Mutating a minibinder against an archaeal core-binding domain

The starting design was a 70-residue minibinder with two helices joined by an acidic loop. Its target was a core-binding (CB) domain-containing protein from Candidatus Bathyarchaeota archaeon. Every structure and binding outcome described here was computed, not measured.

Target sequence: MDEIYDFDVAIRRHRKILAQLRHGELALSFLDHIASFGLSKASVAKHAGHLISLLRVMDFDPATATRKDVERIVAWINSQPYREWTRRDKKLVLKKFIQYAKCGSCDRDTPYPPEVGWIKRRENGRDCRVKPDAP

Starting binder: SELIDFIIEELRYYVSRYLHDFLNGDDDDDDDDEPRPGPSPEDIEIAIRELIHDFFIDLENNIDDYIALV

The two are predicted to dock like this:
Amino acid sequence: MDEIYDFDVAIRRHRKILAQLRHGELALSFLDHIASFGLSKASVAKHAGHLISLLRVMDFDPATATRKDVERIVAWINSQPYREWTRRDKKLVLKKFIQYAKCGSCDRDTPYPPEVGWIKRRENGRDCRVKPDAP
Amino acid sequence: SELIDFIIEELRYYVSRYLHDFLNGDDDDDDDDEPRPGPSPEDIEIAIRELIHDFFIDLENNIDDYIALV
Repeated sequence: MDEIYDFDVAIRRHRKILAQLRHGELALSFLDHIASFGLSKASVAKHAGHLISLLRVMDFDPATATRKDVERIVAWINSQPYREWTRRDKKLVLKKFIQYAKCGSCDRDTPYPPEVGWIKRRENGRDCRVKPDAP
Repeated sequence: SELIDFIIEELRYYVSRYLHDFLNGDDDDDDDDEPRPGPSPEDIEIAIRELIHDFFIDLENNIDDYIALV
């Protein structure tokens, strides 16, 4: 019950930004949808935050996204100097957002469409649950 | 300034998100049947470095949107 931070503040801030971006109306609808699953406010804020960077590069309609459209976003994520933790989270948000756009739902019972089902969150031989190696 | 206040609030959000995941575990599961535990206490220093790194990358990528908002 101890809340160090009021994630509703972050959600409101991120929603304001999303409303100004392409696909913003769909993004806000997506956030309402995932909030209905009972995800924590921290998780909703995280999805909203990652969508900000994803929508900047999403120059296609997510409802009709092709495999190549999705590959471009994944390539962009992988090209950024993000650490593995953030890349995995952005890939998850991408998968769920495209799933929502195409299928009307991103709950656990809805299979991923083929355009995103190929995306692997875990990079080869590395898991964010494992301690990073010191080089 | 309003931009600096915004950036500070975004940083507070990043730190709080990490702490939430550390204390409560990540609740945004993927369909691939692998539950994802939160970071271990032994990894906290590394996770803080990664958090700060990624915050500044996101800041650089999104800064024009933040400026437009304020």

The binder's first helix lay against target F7, A10, R13, H14 and K46. Its loop brought aspartates up to target S40, K46 and K95, and its second helix ran past target P81, Y82 and R83 toward R56 and I17. Each variant was built on the best design so far, called the incumbent, and compared with it. All mutations are in the binder.

1. The predicted grip of the E9W/D26E variant on the target loosened. In the first helix, W9 leaned on target E3 and R13, where the glutamate had only grazed the surface. In the loop, the longer E26 lost the salt bridge that D26 had made with target K46. The binder shifted, and its Y13 left target H14 and A45. Either mutation could have been responsible, and neither was kept.

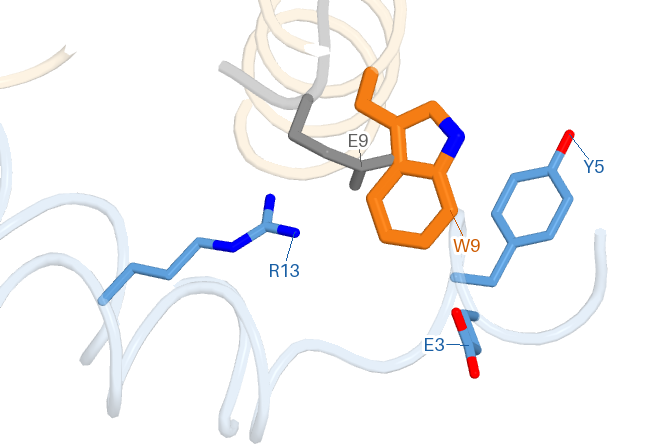
E9W near target E3, Y5 and R13, with the old side chain gray, the new one orange and target residues blue. The close-ups each come from a single predicted structure, whose polar contacts are dashed; the text follows the consensus of the predictions, so the two can differ.

2. Y13L with D27P appeared to impair predicted binding. Binder Y13 had spanned target Y5, F7, A10, H14 and A45 and hydrogen-bonded to the backbone of A45 and K46. Leucine, smaller and without a hydroxyl, reached only target D6, F7 and A10. Proline at loop position 27 gave up the hydrogen bonds to target S40, though its backbone found target R108. The pose moved, and the incumbent stood.

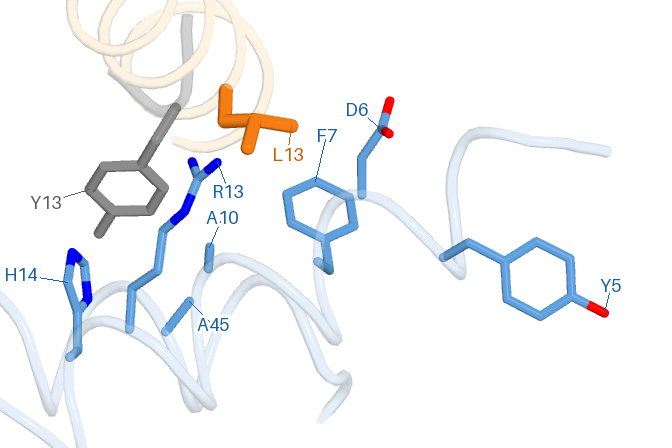
Y13L beside target F7, A10, H14 and A45.

3. With E50D and I57V in place, predicted binding rose. Both mutations shortened side chains in the second helix without changing partners: D50 still formed a salt bridge with target R83, and V57 still rested on target P81 and Y82. Binder H53 now also pressed against target P81, perhaps reflecting a closer fit. This variant became the incumbent.

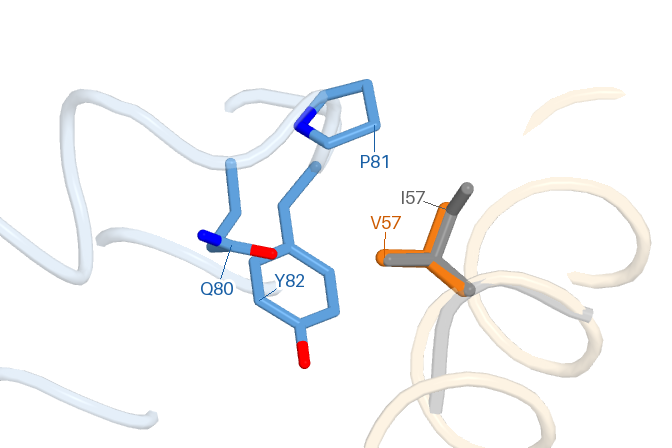
I57V beside target Q80, P81 and Y82.

4. N61Y seemed to diminish predicted affinity. In the second helix, the asparagine had hydrogen-bonded to target Q80 and Y82 and, through its backbone, to R56. The tyrosine lay against target S53, R56 and W76 but made none of those bonds. In this setting the added surface apparently did not repay the loss, and the mutation was set aside.

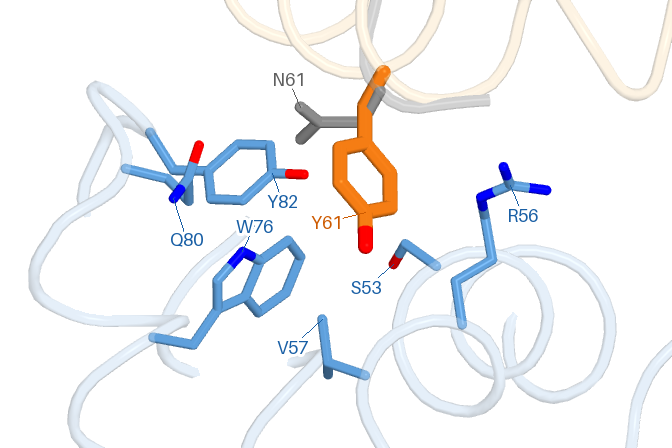
N61Y among target S53, R56, W76, Q80 and Y82.

5. The expected effect of E9R, S16H, D29N and D54A on affinity was detrimental. R9 turned a salt bridge with target R13 into a meeting of like charges, and neutral N29 lost the salt bridge to target R88. A54 could not reproduce the aspartate's hydrogen bonds to target T86 and the R83 backbone. H16 kept the serine's neighbours. Removing three acids from a basic surface was a plausible cause, and the incumbent remained.

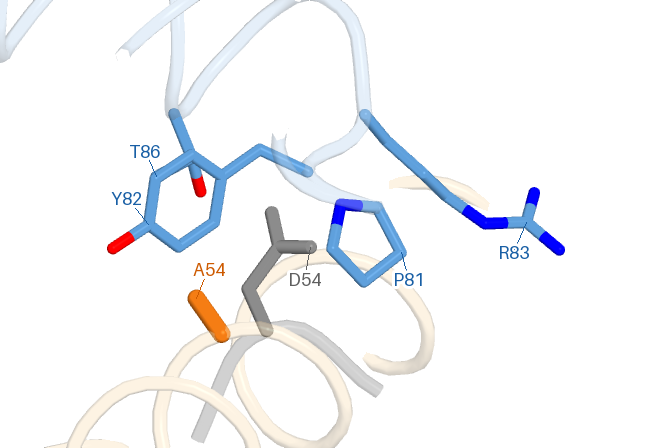
D54A beside target Y82, R83 and T86.

6. The modelled grip of the D27E/D30E/D54L variant loosened sharply, and the binder could not be placed reliably. In the incumbent, D27 had hydrogen-bonded to target S40 and S43, D30 had paired with target K95 and R121, and D54 had bonded to target R83 and T86. Lengthening two acids and making the third hydrophobic may have disturbed all these anchors, but no dependable structure showed it. The variant was dropped.

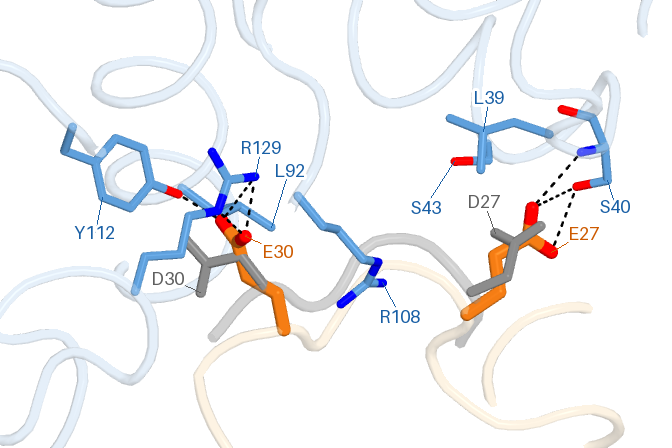
D30E and D27E with target S40, S43, L92 and Y112.

7. D50E appeared to have essentially no effect on predicted binding. The restored glutamate still touched target R83, although without the salt bridge. Either acid thus seemed acceptable, which suggested that I57V had supplied most of the gain in variant 3. The incumbent kept D50.

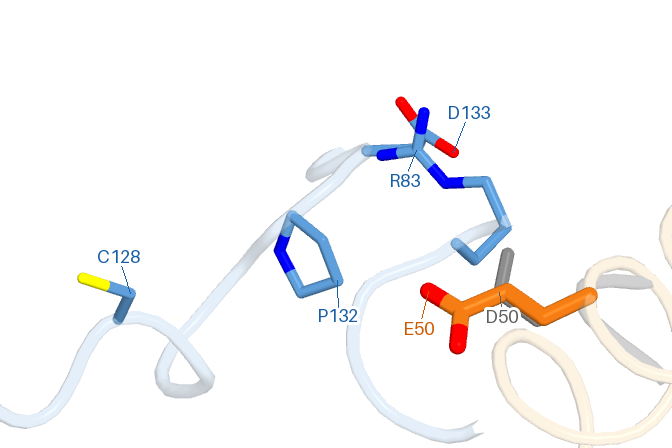
D50E beside target R83.

8. With Y13L, R17Y, D43E and N61Y in place, predicted binding rose. Binder R17 had touched only target K46, a like charge. Y17 spread across target F7, A10, A42, A45 and K46 and hydrogen-bonded to H14, occupying much of the site vacated by Y13, while L13 settled on target D6 and A10. In the shifted pose, binder Y18 gained hydrogen bonds to target H50 and D89. Y61 bonded to target Q80, and E43 made no lasting contact. Y13L and N61Y had both appeared in weaker variants, so their value probably depended on context. All four entered the incumbent.

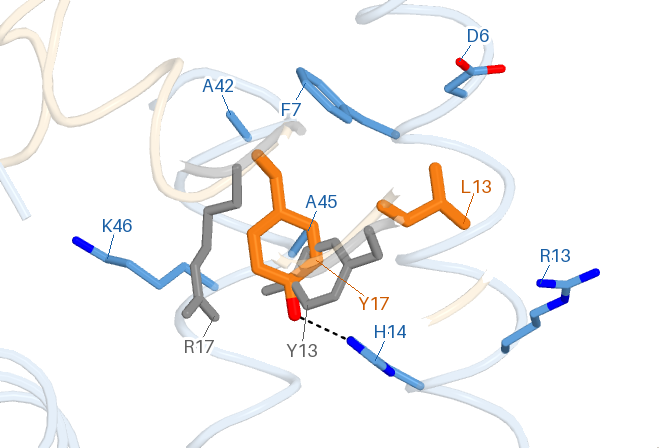
Y13L and R17Y with target D6, F7, H14, A42, A45 and K46.

9. Y17D, F22I, D29W and L69D together seemed to diminish predicted affinity greatly. D17 retained only target F7 and A42 from the tyrosine's broad footprint. W29 traded a salt bridge with target R88 for a largely hydrophobic patch including target F37, L39 and L92. I22 stayed on target W85, and D69 left target I17 while pairing with R13 and K16. The pose shifted, and the new contacts apparently could not offset the losses. None of the four was retained.

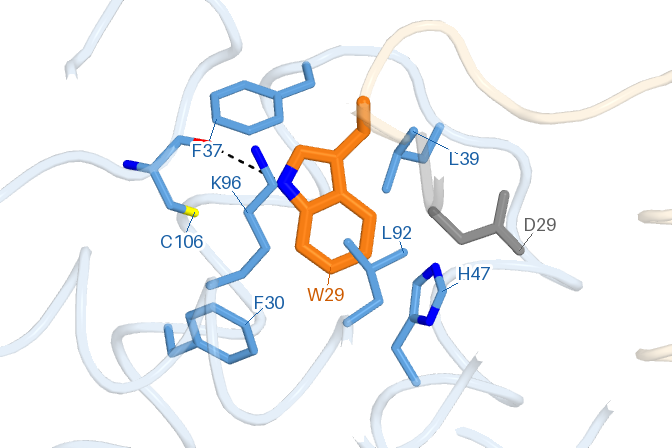
D29W near target F37, L39, H47, L92 and K96, with the old binder overlaid on the new pose.

10. The expected effect of D50W on affinity was strongly detrimental. Tryptophan still touched target R83, but the salt bridge vanished, the binder moved, and its Y18 lost a hydrogen bond to target D89. Since E50 had lost the same salt bridge harmlessly, the likelier problem was the ring's bulk or the absence of any negative charge. D50 stayed.

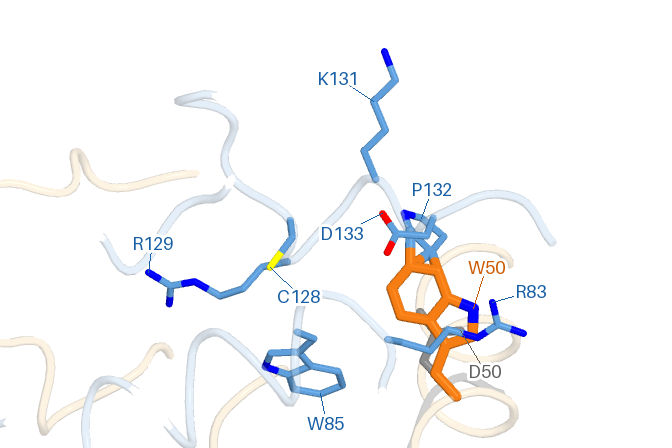
D50W near target R83 and W85.

11. The predicted grip of the F6L/D65A variant loosened markedly. L6 still met target R13, though with a smaller side chain. Near the end of the second helix, A65 kept touching target I17 but lost the salt bridge to R56 and offered little in its place. Binder Y17 also lost its hydrogen bond to target H14. The two mutations could not be judged separately, and both were discarded.

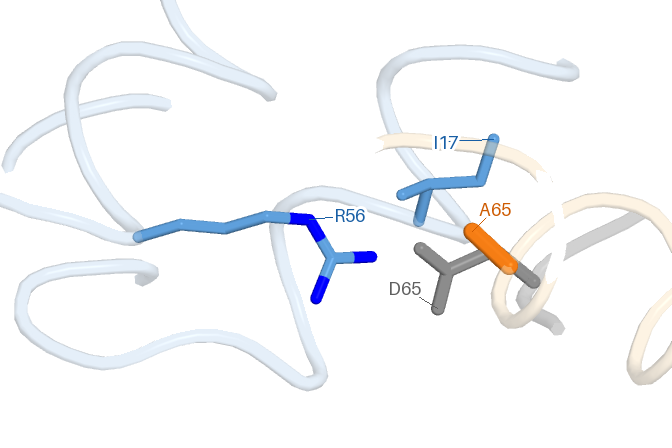
D65A beside target I17 and R56.

12. F22D with Y61H appeared to impair predicted binding severely. Binder F22 had rested against target W85, whereas the charged D22 only brushed target S43. H61 lost the tyrosine's hydrogen bond to target Q80 and engaged nothing firmly. With a contact gone from each helix, the pose shifted and the incumbent held.

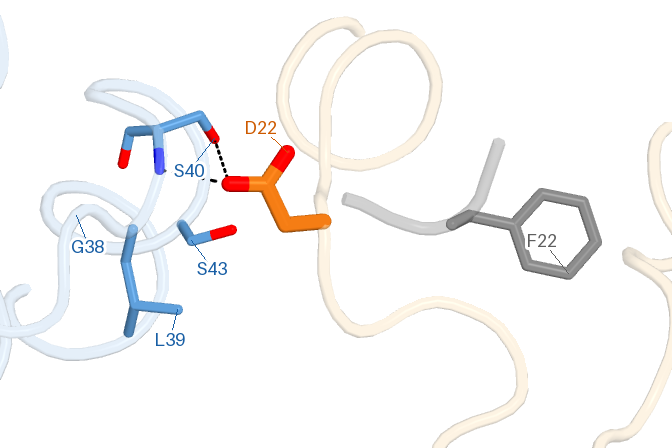
F22D near target L39, S40 and S43, with the old binder overlaid on the new pose.

13. With D21L, D31E and D33E in place, predicted binding rose. Binder L21 gave up a salt bridge to target K46 but lay against that residue and target A42 and S43. A lysine's hydrocarbon stem can suit a leucine, and binder D26 and D28 still supplied countercharge. In the loop, E31 exchanged a hydrogen bond to target Y112 for a salt bridge with R122, while E33 had no stable partner. All three were carried forward, their separate contributions unknown.

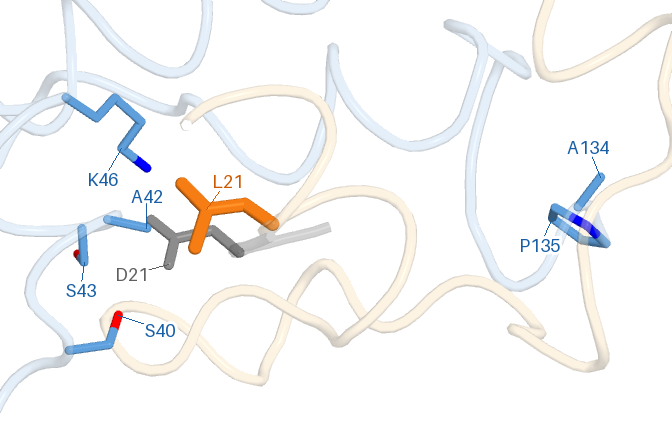
D21L beside target A42, S43 and K46.

14. Y17F, D26G, E34T and L51Q together seemed to diminish predicted affinity steeply. F17 preserved most of the ring's contacts but, lacking a hydroxyl, could not bond to target H14. G26 lost the salt bridge to target K46, and Q51 lost the leucine's contact with target W85. Position 34 had no steady partner either way. The losses may have added up, and the incumbent was unchanged.

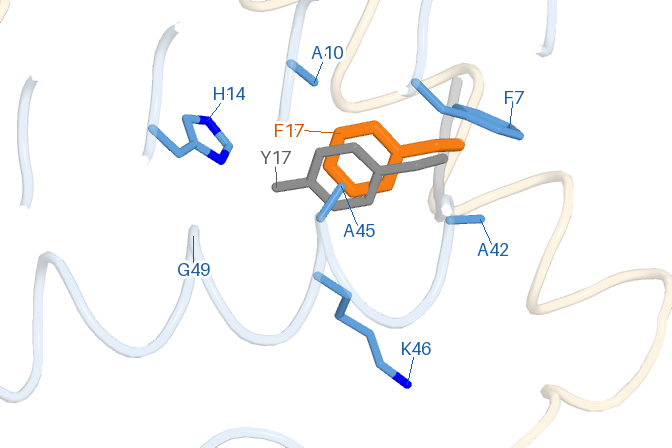
Y17F among target F7, A10, H14, A45 and K46.

15. The expected effect of D28E and D58L on affinity was strongly detrimental. The longer E28 switched its salt bridge from target K46 to K96. In the second helix, L58 still touched target Y82 but could neither hydrogen-bond to it nor pair with target K90. Both sites may have needed a precisely placed carboxylate, and both aspartates stayed.

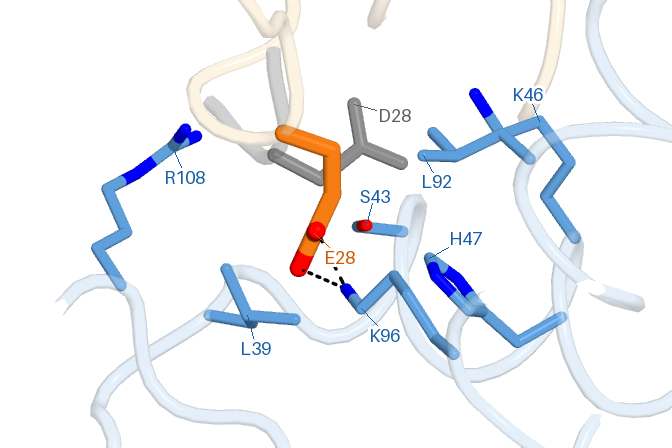
D28E among target L39, K46, H47, L92 and K96.

16. The predicted grip of the D65I variant tightened. The aspartate had touched target I17 and formed a salt bridge with R56. Isoleucine gave up that bridge but nestled against target I17, L21 and R56. Covering this largely hydrophobic patch was apparently worth more than the charge pair, and isoleucine reached further than the alanine of variant 11. This variant became the incumbent.

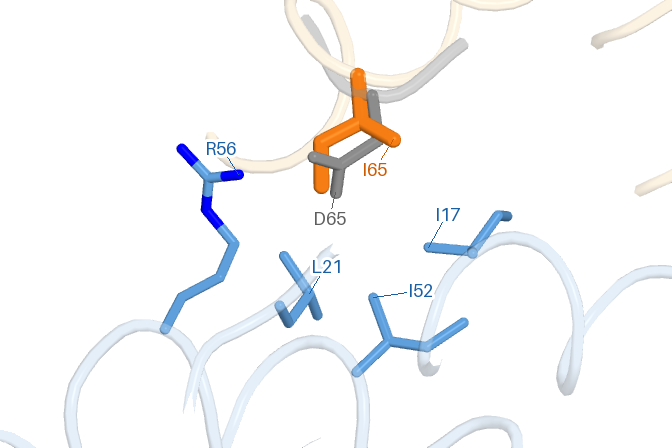
D65I among target I17, L21, I52 and R56.

17. D27P with I46E appeared to impair predicted binding heavily. Binder D27 had touched target L39 and hydrogen-bonded to S40 and S43. Proline, which has no polar side chain and constrains the backbone, only skimmed target R108, and binder D28 lost its salt bridge to target K46. Position 46 made no persistent contact, so D27P was the likelier cause, though I46E could have acted indirectly. Neither was adopted.

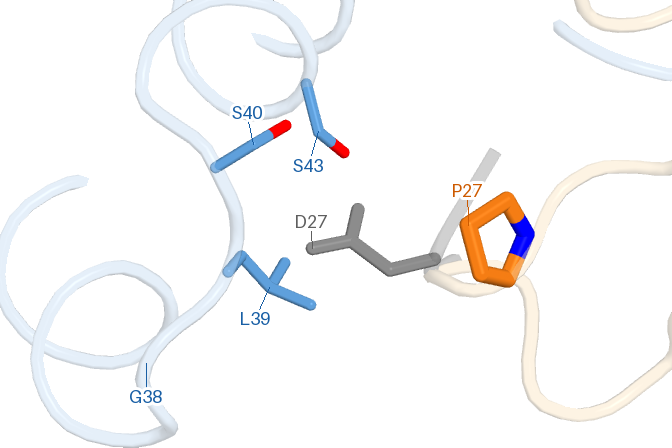
D27P near target L39, S40 and S43.

18. With I65W in place, predicted binding fell. Tryptophan kept target L21 and R56 and reached I52, but lost I17. The distant loop also shed contacts, including the salt bridge from binder D29 to target R108. The patch seemed to fit a medium-sized branched side chain better than a broad ring, and I65 remained.

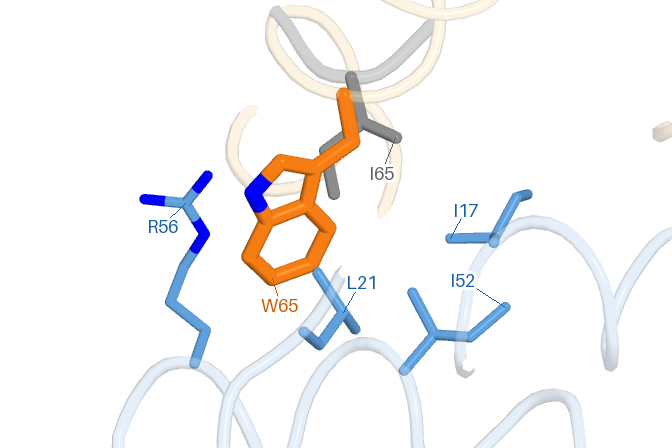
I65W among target I17, L21, I52 and R56.

19. E10F, Y18H and I46E together seemed to diminish predicted affinity. F10 gained contact with target I17 but gave up the salt bridge to R13. H18 still touched target K46, yet lost the tyrosine's hydrogen bonds to target H50 and D89, probably because it was shorter. E46 again found no regular partner. The incumbent was retained.

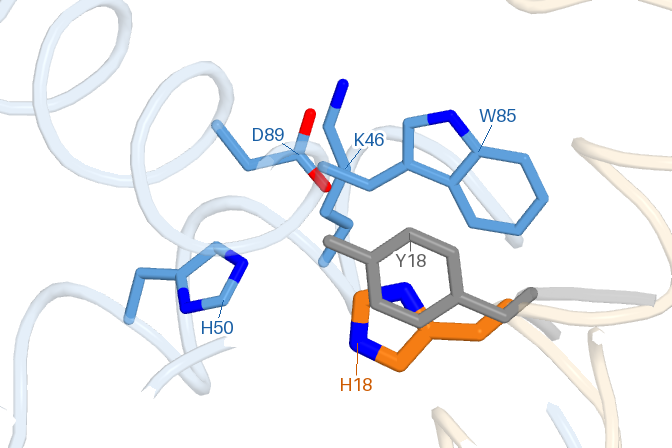
Y18H near target K46, H50, W85 and D89.

The best design overall was variant 16, which carried Y13L, R17Y, D21L, D31E, D33E, D43E, E50D, I57V, N61Y and D65I. Its interface was modelled with confidence, and its predicted binding was far better than that of the starting design.

Final binder: SELIDFIIEELRLYVSYYLHLFLNGDDDDDEDEEPRPGPSPEEIEIAIRDLIHDFFVDLEYNIDIYIALV

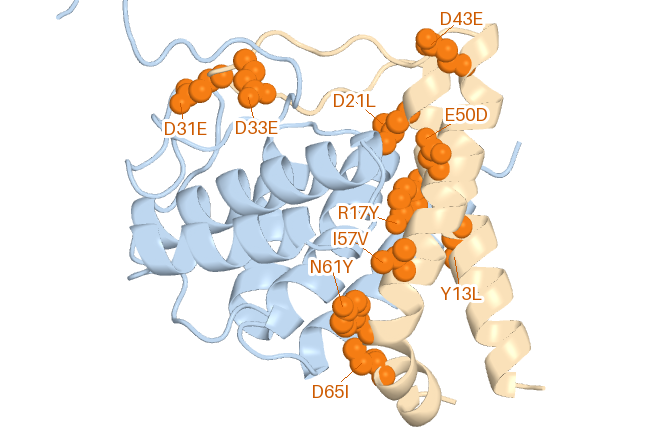
The whole final complex, with the target pale blue, the binder pale orange and side chains that differ from the start as orange spheres.

For this target, the predictions favored hydrophobic contact on both helices, supported by well-placed acids. On the first helix they favored tyrosine at binder position 17, covering target F7, A10 and A45 and bonding to H14, alongside the smaller L13. Binder Y18 reached target H50 and D89, while binder L21 lay on target K46 and F22 on target W85. In the loop, they favored short acids at positions 26 to 30, facing target S40, S43, K46, K95, R108 and R121. On the second helix, they favored either acid at 50 beside target R83, valine at 57 against target P81 and Y82, and aspartates at 54 and 58 for target T86, Y82 and K90. The clearest single gain was isoleucine at 65, against target I17, L21 and R56.

The predictions argued against tryptophan at binder positions 50 and 65. Less directly, because these mutations came in groups, they disfavored proline at 27, lengthening the aspartates at 26, 27, 28 and 30, removing the acids at 54 and 58, and replacing the aromatic residues at 17, 18 and 22.